A surface rich in arginine and lysine, with nonpolar patches between the charges, poses a problem for a binder: burying a charged group costs it its water, and the new surroundings must repay that cost. Here the surface belongs to a winged helix-turn-helix domain-containing protein from Cryobacterium, and the binder is an antibody Fv. All structures and binding effects below are computed, not measured in a laboratory.

Target: MFSLAGAQTTLPPSSLTLLRVLLAAGGTVTSRASLTATLPEMQDDHAVDVAISRLRQALPEPGLVATVIKRGYRIDV

Starting binder: VH: QVQLLESGAELARPGASVKLSCKASGYTFTNSEIQWVRQRPGQGLEWIGAIFTDVGSARYSQKFKGKATLTADTSSSTASMQLSSLASEDSAVYYCARGDDEDDYWGQGTSVTVSS VL: DIQMTQSPSSLSASLGGKVTITCKANQDIEKELAWYQHKPGKGPRLLIYYADYLDSGISSRFSGSGSGRDYSFSISNLEPEDAATYYCLQSLGKPWTFGGGTKLEIK

This is the structural model for those sequences.
């Protein structure tokens, strides 16, 4: 188990928002549509992609943010 | 339209290495995870590993640690798998696949034949 | 690792008929199970995800069901193009694991 505290201090607002949503889901899957709805400053359908990429870049283990094929994303807890 | 184009068939000697490529087009390469799967003759599908193309971080099935090395080159939109210390059991068709939250696409497969 | 036991390994059926294939996991996989169709010379094709959701563009002749450790896949009104090998795949945990496959012949 690793700490997310350092990642939170270096993340852009959109990546931090996604992280908070994924953590609140407690390891359950969150759809792209749900994640997009939490990103009010972005209307580009790629905003989730950029935010996920930046979140993975900041994490000691990028695989903690898992892509669930055809369904969305989750935190691998 | 999304395409994953895999490199051509490989014929190799035991002990050699080969590098298979998977060139992506029709989507943003840096926002995906590329899966690698093989099928040995007369057998089923086996998951080898996956790579996050944006960070270059890879994960492997335990069976393939030390055998397979996954890389990604974002400038050419190409994922690659190097297979080392080839043996006859490595003869198979190797697939790359893009699995993401919206889509599931597969390459056509690359045949690798290891012969003495 | 999660193990998938797929049955039967081969199957022969008539046009217009129906077949059912099963996969059993050695632990609860929480419906994170997909069904793929694989034909020689082509990459596998996703048919069903999350145990029972039909992928976009896939005929409703294909269906899936199940939960926990026990999952089923069916093809109704069989057509000649359904001749293929079918695989389940669990994606709850890495390494991802496939069932052993079911080769379907149409007579």

H: and L: mark the binder's heavy and light chains, each numbered sequentially, and unprefixed residues belong to the target. Each variant is made from and compared with the template, the best design so far.

Can I order H:T28S + H:E102T + L:K31N + L:E32R without worrying about losing binding? H:Glu102 forms a salt bridge with Arg32, and L:Glu32 with Arg71, while H:Thr28 and L:Lys31 have no steady contacts.

Prediction: No, binding likely drops sharply. No reliable pose emerges. Losing both salt bridges and putting a positive charge near Arg71 may be responsible, but the replacements cannot be judged separately here.

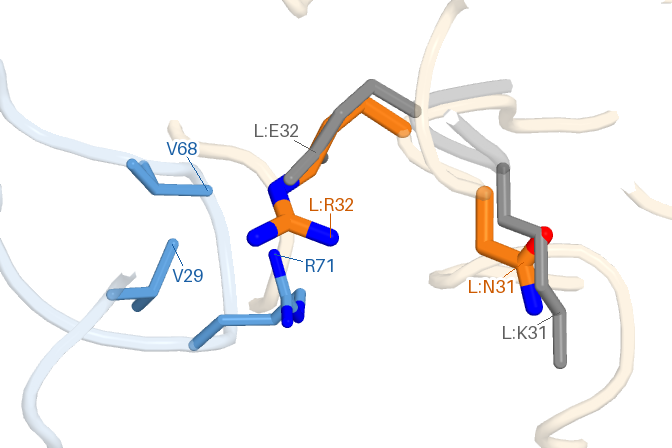
L:E32R and L:K31N are laid onto the template's pose near Val29, Val68 and Arg71, with old side chains gray, new ones orange and target residues blue. In every panel, a dashed line is a polar contact in that particular model; the text follows the consensus of the predictions, so the two can differ.

What would you expect if L:E32K alone were applied? It replaces the glutamate that pairs with Arg71.

Prediction: Expect much weaker binding, probably. The complex cannot be modelled with confidence. Charge reversal presumably turns attraction into repulsion, which could also account for the previous variant.

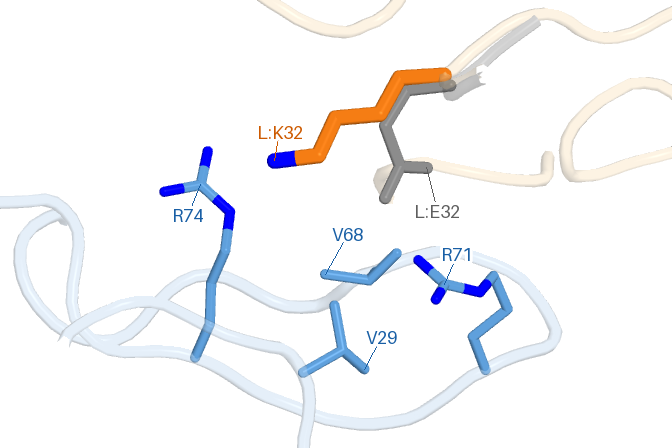
L:E32K is laid onto the template's pose near Val29, Val68, Arg71 and Arg74.

Say whether H:F52Y + H:S57A + H:D101G + L:Y49F raises binding. H:Phe52 lies against Arg56, Pro62 and Gly63, H:Ser57 against Pro62, and L:Tyr49 against Lys70 and Arg71. H:Asp101 pairs with Arg32 and hydrogen-bonds to Tyr73 and the Arg71 backbone.

Prediction: It doesn't; it lowers it greatly, leaving no dependable pose. Removing the well-connected aspartate is a plausible cause, though it is not tested alone.

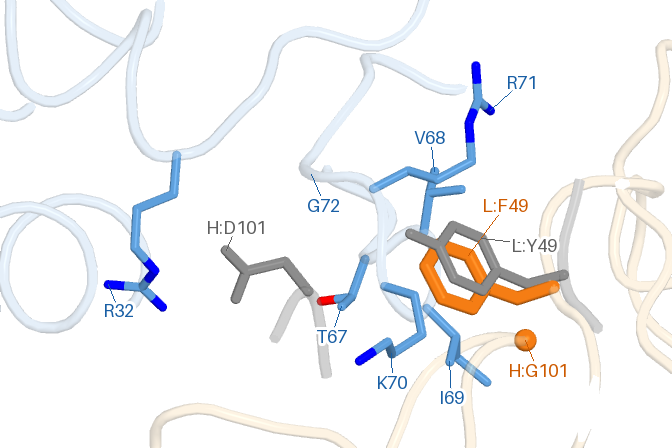
H:D101G and L:Y49F are laid onto the template's pose near Arg32, Lys70 and Arg71.

Explain what H:N31Y does to binding. H:Asn31, in CDR-H1, rests against Asp49.

Prediction: It enhances binding, and this variant becomes the template. H:Tyr31 reaches His46 and Val50 as well as Asp49, so the ring probably helps by covering more of this helical surface.

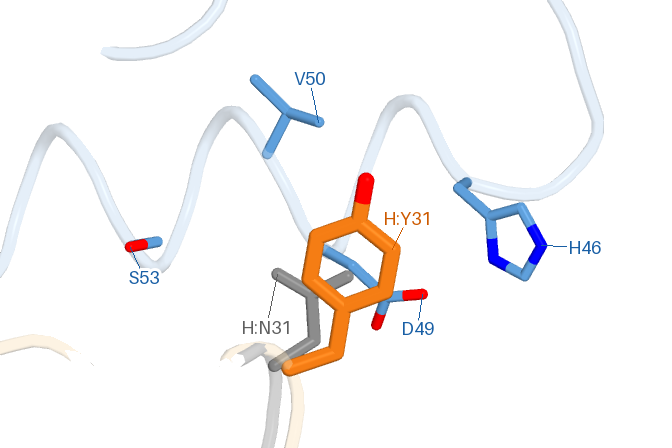
H:N31Y is shown with His46, Asp49, Val50 and Ser53.

Answer with up, down, or flat: how does L:E32G affect binding? It removes the CDR-L1 side chain that pairs with Arg71.

Prediction: Down. Glycine only grazes Val68, and H:Asp101 loses a backbone hydrogen bond to Lys70. New contacts elsewhere, including salt bridges to Arg56 and Glu61, do not compensate. Deleting this negative charge seems less costly than reversing it.

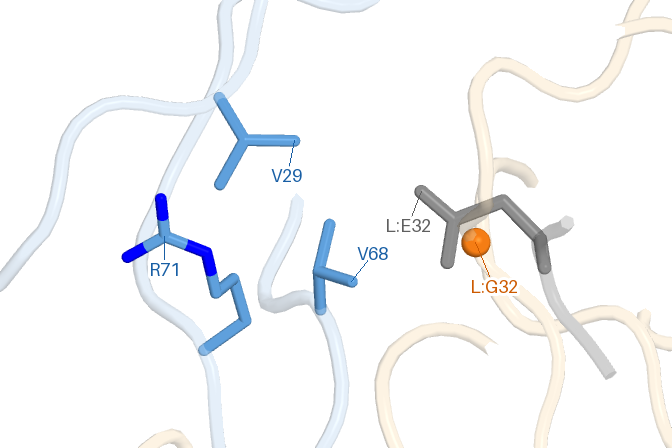
L:E32G is shown with Val29, Val68 and Arg71.

Can I order H:D104G without risking binding? H:Asp104, in CDR-H3, only brushes Ile69 and Lys70.

Prediction: No, binding likely falls steeply, and no trustworthy pose remains. Such faint contacts do not explain this. The aspartate may support the loop's shape or add useful negative charge near Lys70.

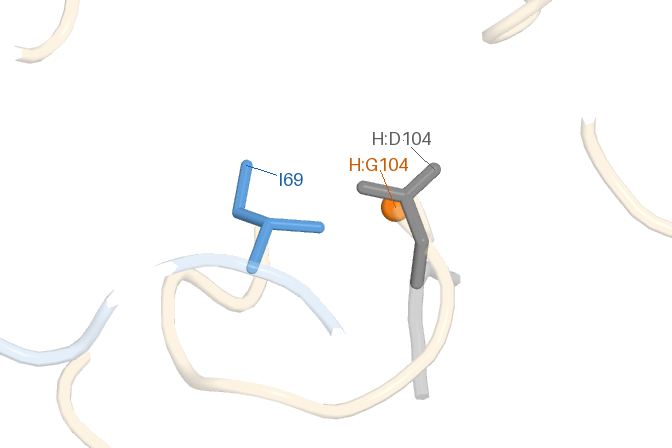
H:D104G is shown with Ile69.

What would you expect from H:Y31F? H:Tyr31 covers His46, Asp49 and Val50.

Prediction: Expect roughly unchanged binding, so the template keeps tyrosine. Phenylalanine touches the same residues, suggesting that the ring matters and the hydroxyl is dispensable.

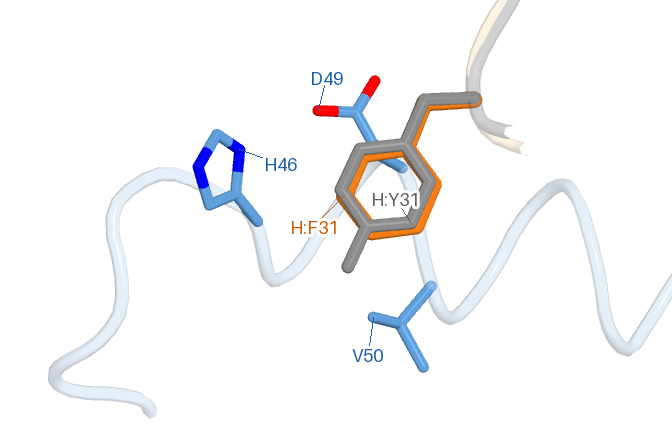
H:Y31F is shown with His46, Asp49 and Val50.

Say whether H:S57V raises binding. In the current template, H:Ser57 of CDR-H2 just skims Pro62.

Prediction: It doesn't; binding is about flat, and serine stays. Valine touches Pro62 just as lightly, so its extra nonpolar bulk apparently finds little to cover.

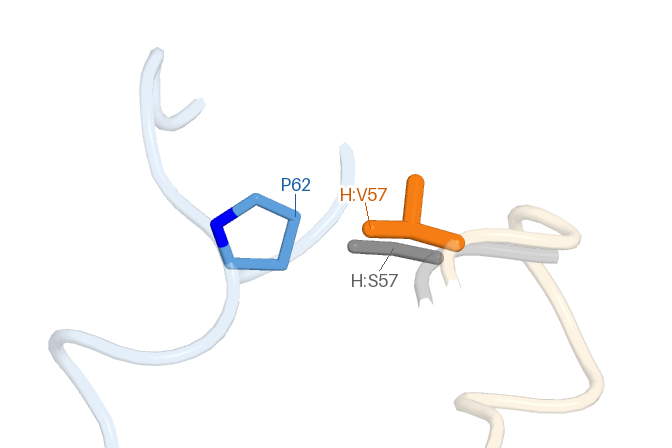
H:S57V is shown with Pro62.

Explain what L:D55S does to binding. L:Asp55, in CDR-L2, forms a salt bridge with Lys70.

Prediction: It impairs binding severely, with no convincing pose. Lys70 lies against L:Leu46 and L:Tyr49, and in that sheltered setting it probably needs a countercharge that serine cannot supply.

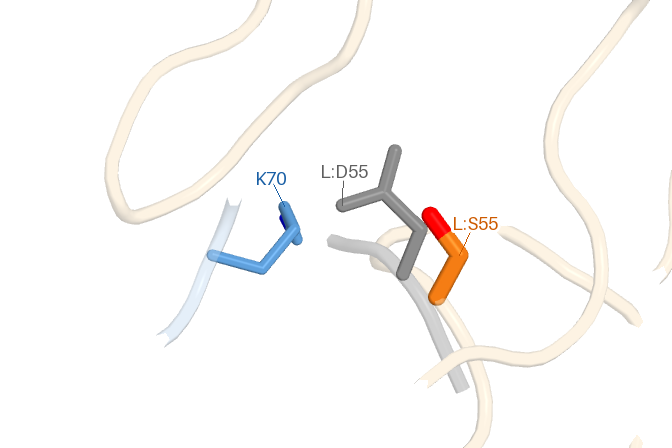
L:D55S is shown with Lys70.

Up, down, or flat: how does H:F52Q + H:E102Y + L:D55Q + L:L92Q affect binding? H:Phe52 covers Arg56, Pro62 and Gly63, H:Glu102 pairs with Arg32, L:Asp55 pairs with Lys70, and the L:Leu92 backbone hydrogen-bonds to Arg74.

Prediction: Far down, and the pose is uncertain. Neutralizing L:Asp55 might suffice, as the serine variant suggests, so the other replacements cannot be individually blamed.

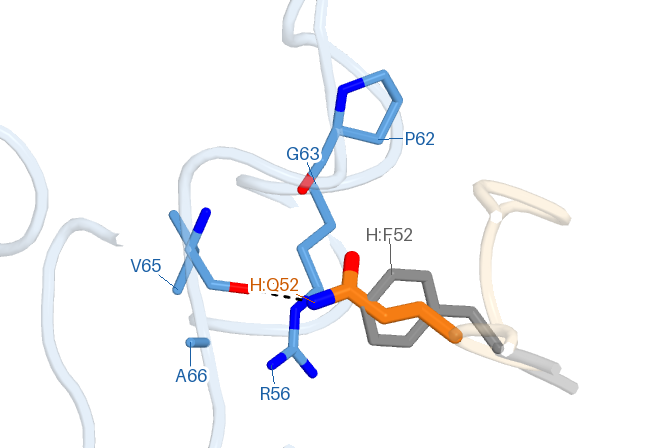
H:F52Q is shown with Arg56, Pro62 and Gly63.

Can I order H:T28S by itself without worrying about binding? H:Thr28, in CDR-H1, has no steady contact with the target.

Prediction: Yes, binding should improve, and this becomes the template. Serine barely reaches His46, too little to explain the gain. A small repositioning may help: H:Tyr31 now meets Ser53, H:Ser57 settles against Pro62, and H:Asp101 moves away from the like-charged Asp49, although H:Glu102 loses a hydrogen bond to Lys70.

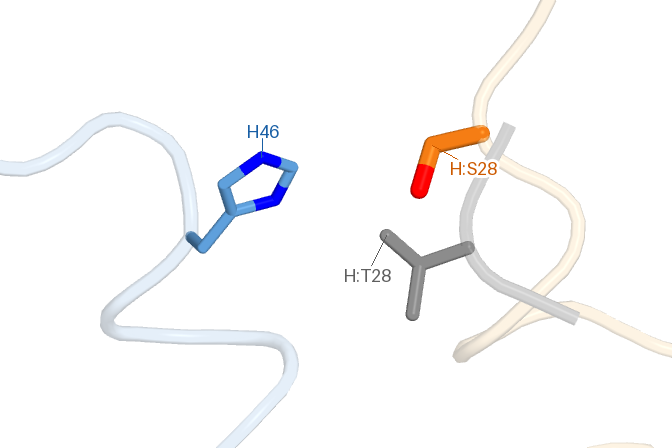
H:T28S is shown with His46.

What would you expect if H:D54L were applied? H:Asp54, in CDR-H2, hydrogen-bonds to Ser53.

Prediction: Expect weaker binding, likely. Leucine touches Ser53 but cannot hydrogen-bond through its side chain, and H:Asp101 again approaches Asp49. In this setting, the added packing apparently does not repay the lost bond.

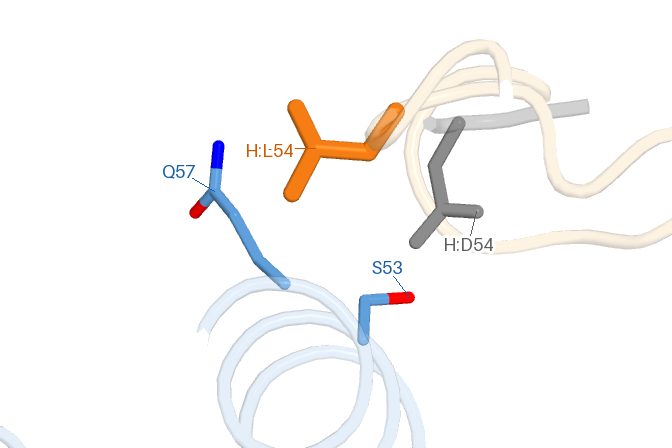
H:D54L is shown with Ser53 and Gln57.

Say whether H:F52Y alone raises binding. H:Phe52 sits against Arg56, Pro62 and Gly63.

Prediction: It doesn't; it lowers it. Tyrosine keeps the same neighbours, so the contacts offer no clear explanation. Its hydroxyl may be crowded or lack a polar partner.

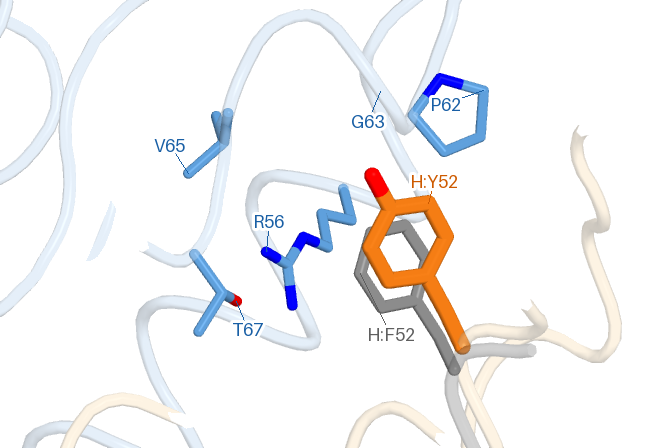
H:F52Y is shown with Arg56, Pro62, Gly63, Val65 and Thr67.

Explain what H:D54L + H:G99L + L:E30N + L:Y53D does to binding. H:Asp54 hydrogen-bonds to Ser53, H:Gly99 grazes Thr67 and Ile69, and neither L:Glu30 nor L:Tyr53 has a steady contact.

Prediction: It enhances binding, and all four replacements enter the template. H:Leu54 now spans Ser53, Arg54 and Gln57, H:Leu99 meets Ile69, and L:Asn30 makes no steady contact. L:Asp53 forms a salt bridge with Arg71, while L:Glu32 gives up its own and lies against Val68. Since H:D54L alone is unfavorable, its companions probably outweigh its cost or help it fit, but none can be singled out.

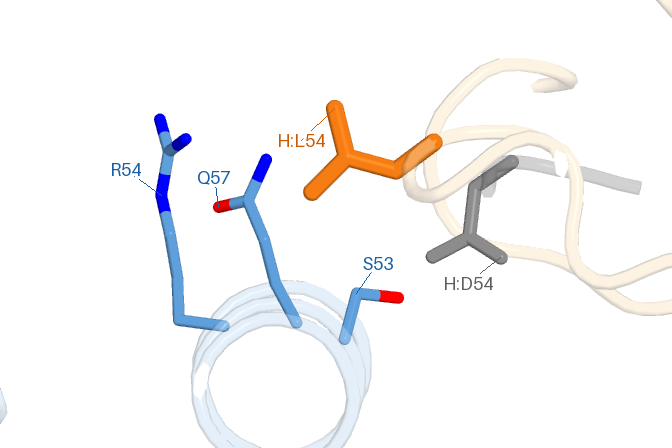
H:D54L is shown with Ser53, Arg54 and Gln57.

Answer with up, down, or flat: how does H:L54F + H:D100V + L:L89V + L:S91D affect binding? H:Leu54 covers Ser53, Arg54 and Gln57, and H:Asp100 shares a backbone hydrogen bond with Lys70. L:Ser91 rests on Ile69, which L:Leu89 only brushes.

Prediction: Down. H:Phe54 and L:Val89 keep their predecessors' contacts, and L:Asp91 hydrogen-bonds to the Ile69 backbone. However, H:Val100 has no steady contact, and H:Asp101 loses its hold on Tyr73. A disturbed CDR-H3 or a charge beside nonpolar Ile69 could each contribute.

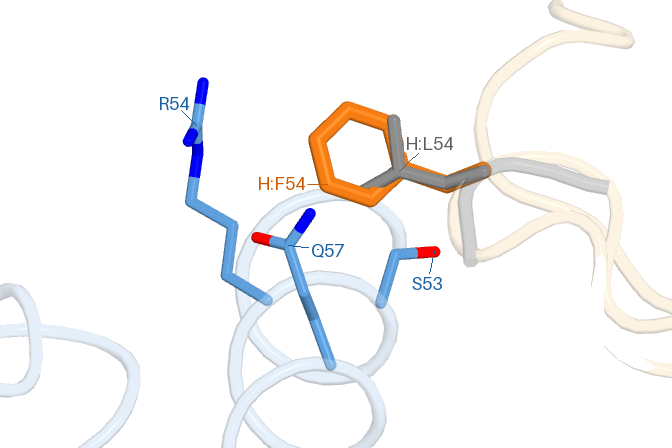
H:L54F is shown with Ser53, Arg54 and Gln57.

The best design overall carries H:T28S + H:N31Y + H:D54L + H:G99L + L:E30N + L:Y53D. It has a confidently modelled interface and is predicted to bind far better than the starting design.

Final binder: VH: QVQLLESGAELARPGASVKLSCKASGYSFTYSEIQWVRQRPGQGLEWIGAIFTLVGSARYSQKFKGKATLTADTSSSTASMQLSSLASEDSAVYYCARLDDEDDYWGQGTSVTVSS VL: DIQMTQSPSSLSASLGGKVTITCKANQDINKELAWYQHKPGKGPRLLIYYADDLDSGISSRFSGSGSGRDYSFSISNLEPEDAATYYCLQSLGKPWTFGGGTKLEIK

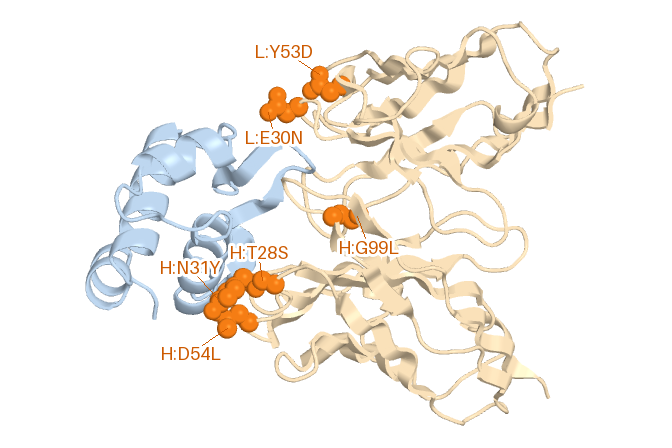
The whole final complex shows the target in pale blue, the binder in pale orange and the side chains that differ from the start as orange spheres.

The predictions favor carboxylates facing this target's positive charges. L:Asp55 pairs with Lys70 and L:Asp53 with Arg71, while L:Glu32 pairs with Arg74 in the final model. H:Asp101 and H:Glu102 both engage Arg32, though neither is tested alone.

Around those charges, the predictions favor an aromatic ring at H:31 over Asp49 and Val50, phenylalanine at H:52 against Arg56, Pro62 and Gly63, and serine over threonine at H:28. H:Leu99 and L:Trp96 cover Ile69, with L:Tyr49 and L:Tyr50 beside Arg71. Leucines at H:54 and H:99 are supported only as part of their combination, and H:57 accepts serine or valine.

The predictions argue against a positive charge or glycine at L:32, a neutral residue at L:55, tyrosine at H:52, and glycine at H:104, however little that position appears to touch the target.